The starting design is an antibody Fv against a DsrE/DsrF-like family protein from Heliomicrobium.

Target sequence: MKIIYHVGDMQGWPKVFNSLGGFFQVAPQSFDLLILANGPGVQGLVKTDNPQGDFSPYERLPELVEKGAKILACENALRRNNIDVKDLPAFVSTVSSSIVELAEKQAAGYSYIRA

Starting design: VH: EVKLHQSGAELVNPGASVKISCKAPGYTSIRNFIEWVKQRPGHGLEWIGEINPNSGRTNYNEKFKDKATFTADTSSNTAYMQLSSLTSDDSAVYYCAKRQYRYWGQGTTVTVSS VL: DIELTQSPSSMYASLGERVTITCKASQDVKLFLNWFQQKPGKSPKTLIYHVKYLFDGVPSRFSGSGSGQDYSLIISSLEFEDMGIYYCLQMSSSTSTFGGGTKLELK

Folding the sequences together gives this model.
């Protein structure tokens, strides 16, 4: 099972945690789960005061990684949001273009889910 | 290579206050927290707290909340820590750090005279 | 408050020896655990962040592992330049905590 979960804004992050919590309970033993942040969604990948009221995705990202998800950030989105790559958690990887990454993964058989 | 530059050594009287500065180079971003750390001679590292320079939001170690006060000036790319009501227990080297401790200041020695 | 307990508090080791330093947390700190080295008279230097990721320029003889409450720093083959004090740090909440340190001395 191969999934690429796309987070394009901060509103998507609560949905990621809710839906993937259920996924991890029923997932097969082997899966490939990518979580790609672009647009304003990359703001959830760095420590901030309170980007969405009471919700902070940053402190919960390890929950996803420890369960086997891979977190990707679009470099163009990081630049646009004034986020230096060195401000990302070490477990977050980057991709140069989110559009290219999404297209390539879907061509490689990943199911696309927009958060 | 990125370096945080801290203000120079301080020799101060008991009961006085001191303000330590921590300046980041005027490169990319200071959007993330600046950390403050204490180290007494012969002792380990102790987290004092942190400030987000963009918002002014602070988180303090409860032990230090009545001792340390953080401020920041984004136009000068500088964070500050004020230590008040100084005693001999406040004699230490104080460090700033940023970007999840990727970058450390050189330290500021504070000596509270007897 | 999350406490970090480092073991041992000090140790002697020979050149070329494999060294293991442990850090035990009072609660789950997930992946938010860093390791630092401090040489006499110097600022601390980051070795490893988020359990196992080496900071730029850190020799590959350093590695980290662990999860939950139990973490380790490993030096696969000790060298002269590795003498100093090693600290773990947790950053899993709004407050951070350093371990008490481990002094590593060459025999």

Heavy- and light-chain residues carry the prefixes H: and L:, target residues carry none, and numbering is sequential along each chain. All structures and binding outcomes here are computed predictions, not assay measurements.

The heavy chain covers the target's polar side. H:E50 forms a salt bridge with K47, CDR-H2 surrounds D49, and CDR-H3 meets the stretch from D84 to L88. The light chain rests against the helix around P62 and the nonpolar loop from P89 to F91.

In trial 1, with H:R31T/H:Q100S/L:Y53M in place, the binder is predicted to underperform the start by far. It has no reliable placement on the target. The shorter heavy-chain side chains may miss the backbone hydrogen bonds to N82, D87 and L88, while methionine removes a ring from A90 and F91.

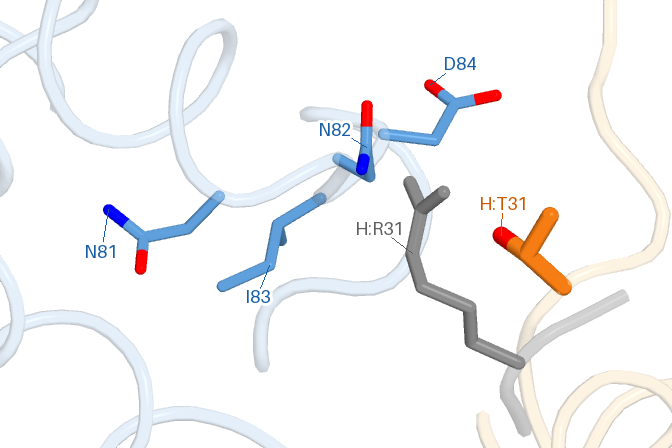
H:R31T near N82 and I83, with the old side chain gray, the new one orange and target residues blue. These views use one predicted model apiece and draw its polar contacts as dashes; only those that persist from model to model count as bonds in the text.

Trial 2's variant, H:F33E/H:S55M/L:F32Y, is expected to bind much less tightly than the start. Its position is unresolved. The replacements remove a ring beside K47 and a hydroxyl bonded to D49, and add a hydroxyl near Y58, E59 and P62. Their effects cannot be separated.

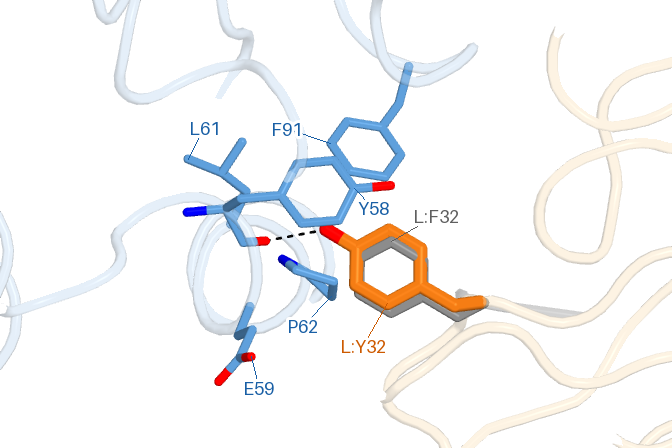
L:F32Y beside Y58, E59 and P62.

Relative to the start, H:R57K/H:R102Y/L:Y53H in trial 3 makes a far poorer predicted binder. No dependable complex emerges. The original residues touch D49, K86 and the A90 loop, respectively, and losing the H:R102 hydrogen bond to the K86 backbone is one possible cost.

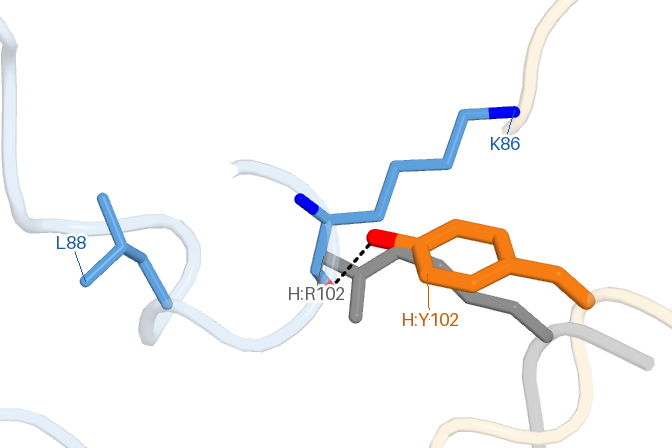
H:R102Y near K86 and L88.

When H:R31N/H:S55T/H:R57T is modeled in trial 4, the complex is stabilized. H:N31 lies against K47 and D87, whereas the arginine reached N82 and I83. Both threonines touch and hydrogen-bond to D49, so short hydroxyl side chains seem to suit this carboxylate. Nearby, H:S29 gains a hydrogen bond to D87, and H:I30 meets V46 and T48. All three replacements carry forward in the best design so far.

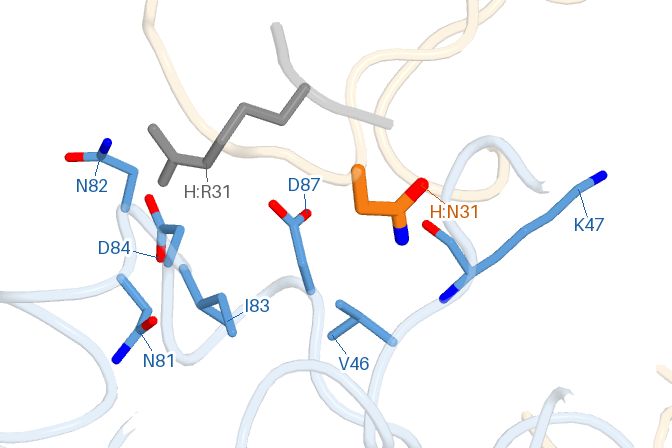
H:R31N among K47, N82, I83 and D87.

For the binder carrying L:Y49V/L:H50L/L:S92D in trial 5, predicted association is strongly disfavored relative to the best design so far. Its placement is uncertain. L:Y49 touches A90, and L:S92 has no steady contact. L:H50 lines P89, A90 and F91 and hydrogen-bonds to the A90 backbone, which a leucine side chain cannot do.

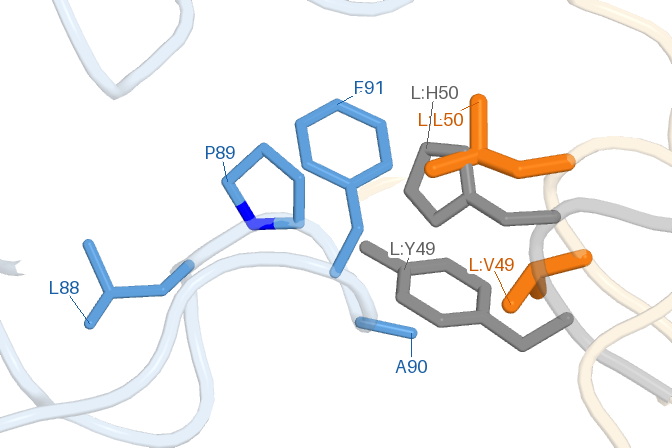
L:H50L and L:Y49V beside P89, A90 and F91.

In trial 6, with H:F33Y/H:T55S/L:L31F in place, the binder is predicted to underperform the best design so far. H:Y33 trades contact with T48 for a hydrogen bond to D49, and L:F31 adds contact with F91. However, H:S55 keeps only its hydrogen bond to D49, and H:N52 stops nestling against that residue. A looser fit around D49 may outweigh the gains.

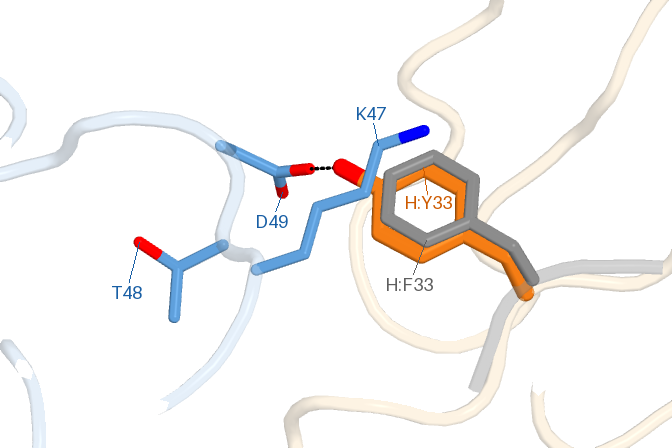
H:F33Y beside K47, T48 and D49.

Trial 7's variant, H:T57N/L:K30R/L:F32E, is expected to bind much less tightly than the best design so far. H:N57 preserves the D49 contacts. L:R30 only grazes E59, giving up the lysine's contact with P62 and salt bridge to E63. L:E32 leaves Y58 and P62 for E59, where like charges probably repel. L:H50 also loses its hold on A90.

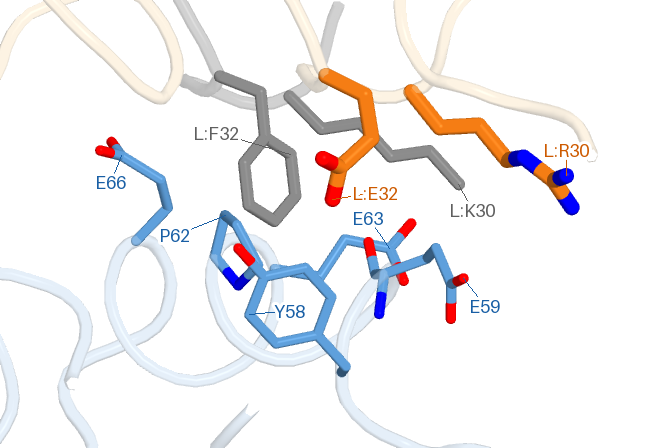
L:F32E and L:K30R along Y58, E59, P62 and E63.

Relative to the best design so far, H:S29D/L:Y49L/L:Y53R in trial 8 makes a roughly equivalent predicted binder. H:D29 loses the hydrogen bond to D87, and L:L49 hardly reaches A90. L:R53 gives up F91 but hydrogen-bonds to the A90 backbone, while CDR-H3 gains hydrogen bonds to the L88 backbone. Gains and losses may cancel, and the replacements are not kept.

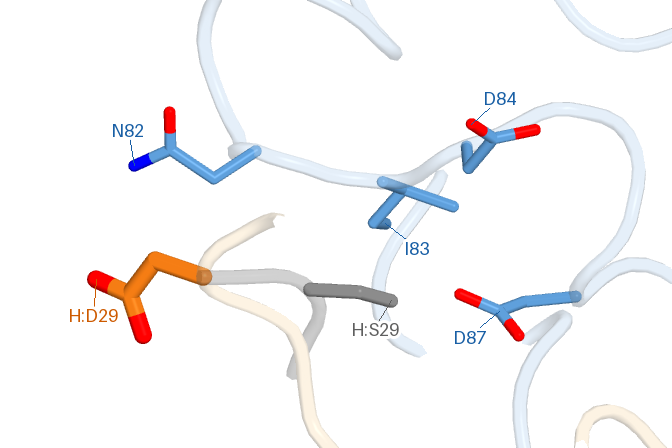
H:S29D near N82, D84 and D87.

When H:N31K/H:F33L/H:R102S is modeled in trial 9, the complex is greatly destabilized. The binder finds no settled position. Lysine puts a positive charge near K47, leucine removes the ring against K47 and T48, and serine may fall short of K86. Any of these could contribute.

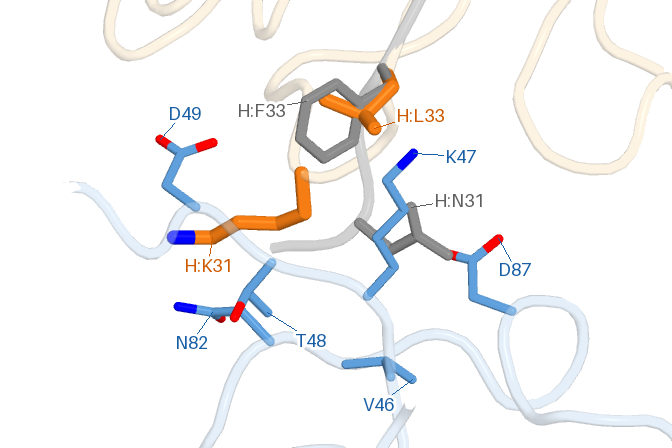
H:N31K and H:F33L near K47, T48 and D87, with the variant overlaid on the earlier design's pose.

For the binder carrying only L:Y53L in trial 10, predicted association is strongly disfavored relative to the best design so far. No trustworthy arrangement replaces the tyrosine's contact with A90 and F91. Since arginine is tolerated here in trial 8, the site may need a long side chain with a flat, polar end.

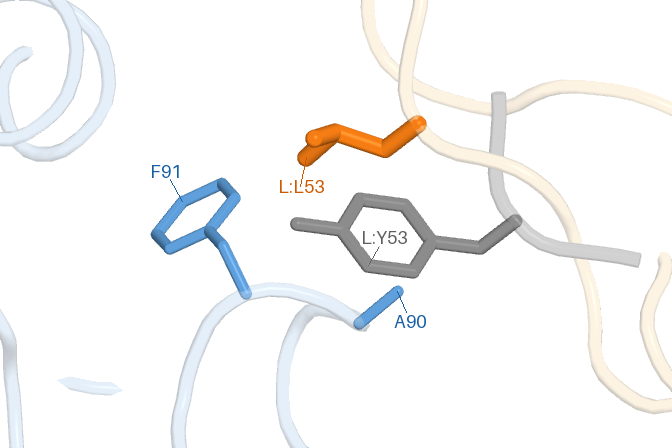
L:Y53L beside A90 and F91.

In trial 11, with H:R99D in place, the binder is predicted to fall far below the best design so far. Its placement becomes unreliable. The arginine forms salt bridges with D84 and D87, so an aspartate here probably faces repulsion from both.

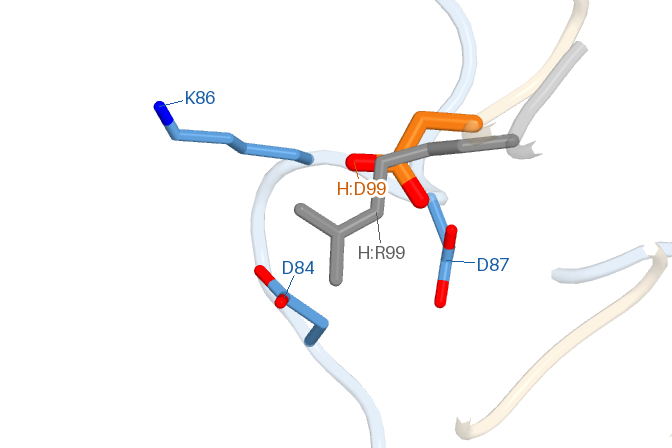
H:R99D near D84, K86 and D87.

Taken alone, H:S29V in trial 12 is expected to bind less tightly than the best design so far. Valine cannot make the serine's hydrogen bond and only brushes D87. The H:I30 backbone bond to N82 and the H:N31 contact with D87 also disappear, suggesting that serine helps seat CDR-H1.

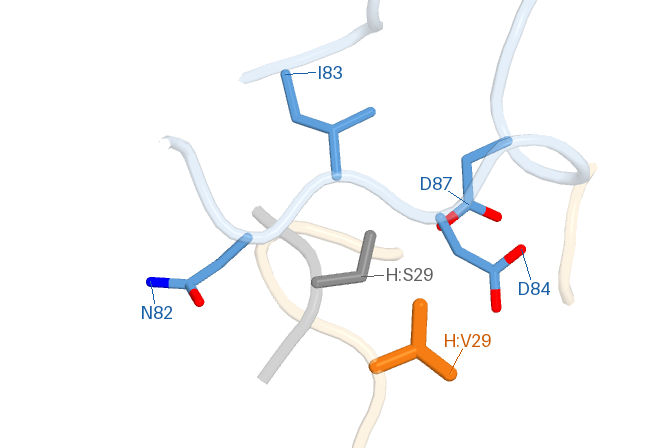
H:S29V near N82, D84 and D87.

Relative to the best design so far, H:F33E/L:L31H/L:H50M in trial 13 makes a far poorer predicted binder. The model cannot place it with confidence. The replacements disturb contacts with K47 and T48, P62 and E66, and the A90 loop together, so none can be singled out.

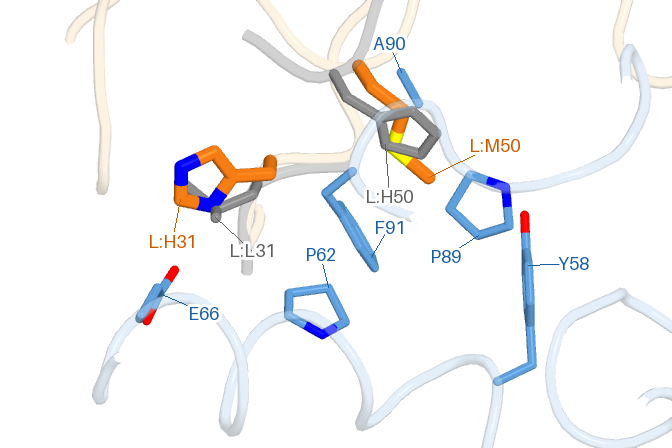
L:H50M and L:L31H near P62, E66, A90 and F91.

When H:R99Y/H:Q100M/L:T95P is modeled in trial 14, the complex is stabilized. H:Y99 gives up the salt bridges but hydrogen-bonds to D84 and lies along D84, K86 and D87. H:M100 exchanges a hydrogen bond to the D87 backbone for contact with D87, L88 and P89. Broader surface coverage plausibly helps, though position L:95 has no steady target contact before or after. H:E35 gains a salt bridge to K47 and H:V2 reaches K86, while H:I30 loses V46, T48 and I83. All three replacements carry forward.

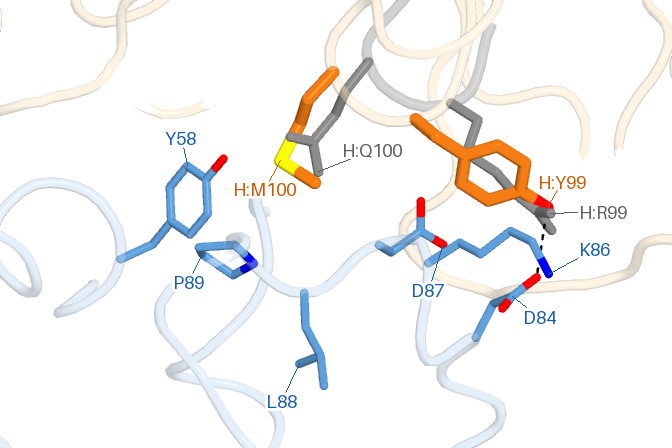
H:R99Y and H:Q100M along D84, K86, D87, L88 and P89.

For the binder carrying H:S29Y in trial 15, predicted association is strongly disfavored relative to the best design so far. No clear binding position remains. The serine at this stage hydrogen-bonds to D87 and the backbones of N82 and D84. Tyrosine keeps a hydroxyl but is probably too bulky for that space.

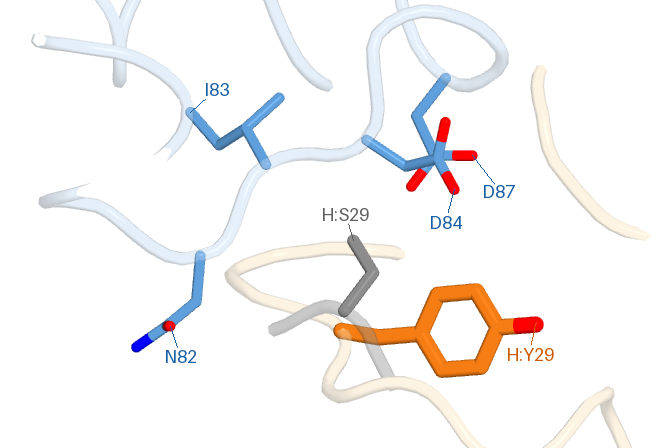
H:S29Y near N82, D84 and D87.

In trial 16, with L:Y49V in place, the binder is predicted to outbind the best design so far. This framework valine scarcely reaches A90, which the tyrosine rested against, and distant H:N31 gains a hydrogen bond to the K47 backbone. The local contacts do not explain the gain. The replacement is kept, and its result suggests that trial 5's loss involves the other replacements.

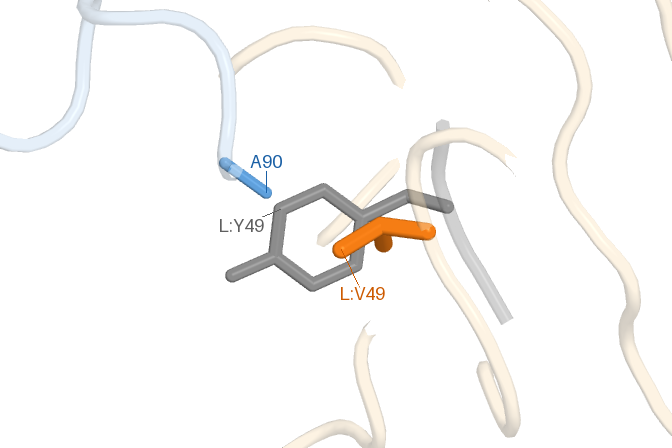
L:Y49V beside A90.

The best design overall carries H:R31N/H:S55T/H:R57T/H:R99Y/H:Q100M/L:Y49V/L:T95P. It is predicted to bind far better than the start, with a confidently modeled interface.

Final design: VH: EVKLHQSGAELVNPGASVKISCKAPGYTSINNFIEWVKQRPGHGLEWIGEINPNTGTTNYNEKFKDKATFTADTSSNTAYMQLSSLTSDDSAVYYCAKYMYRYWGQGTTVTVSS VL: DIELTQSPSSMYASLGERVTITCKASQDVKLFLNWFQQKPGKSPKTLIVHVKYLFDGVPSRFSGSGSGQDYSLIISSLEFEDMGIYYCLQMSSSPSTFGGGTKLELK

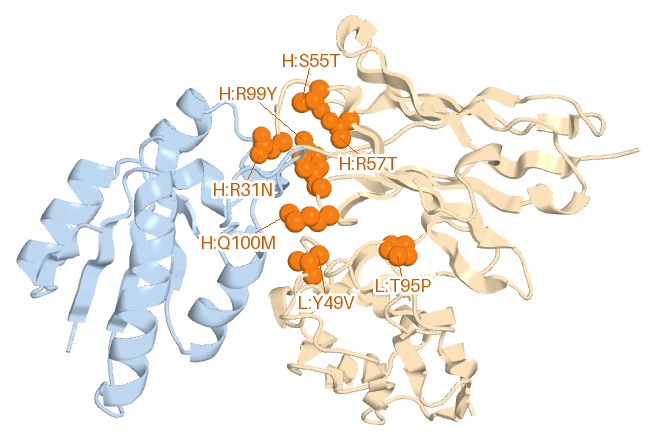
The final complex, with the target pale blue, the binder pale orange and side chains that differ from the start as orange spheres.

On the target's polar side, the predictions favor a small hydroxyl at H:29 beside D84 and D87. They also favor asparagine at H:31 near K47, threonines at H:55 and H:57 around D49, and tyrosine at H:99 with methionine at H:100 along D84 to P89, although these are supported only in groups. Positive charge at H:99 appears dispensable. H:F33 and H:E50 at K47, H:N52 at D49 and H:R102 at K86 persist throughout.

In the light chain, the favored design keeps L:K30, L:L31 and L:F32 against the P62 helix, with the rings of L:H50 and L:Y53 against A90 and F91 and a smaller valine at L:49. The predictions argue most directly against an acid at H:99, valine or tyrosine at H:29, and leucine at L:53. Acids at L:32 and H:33 also look unfavorable, but appear only alongside other replacements.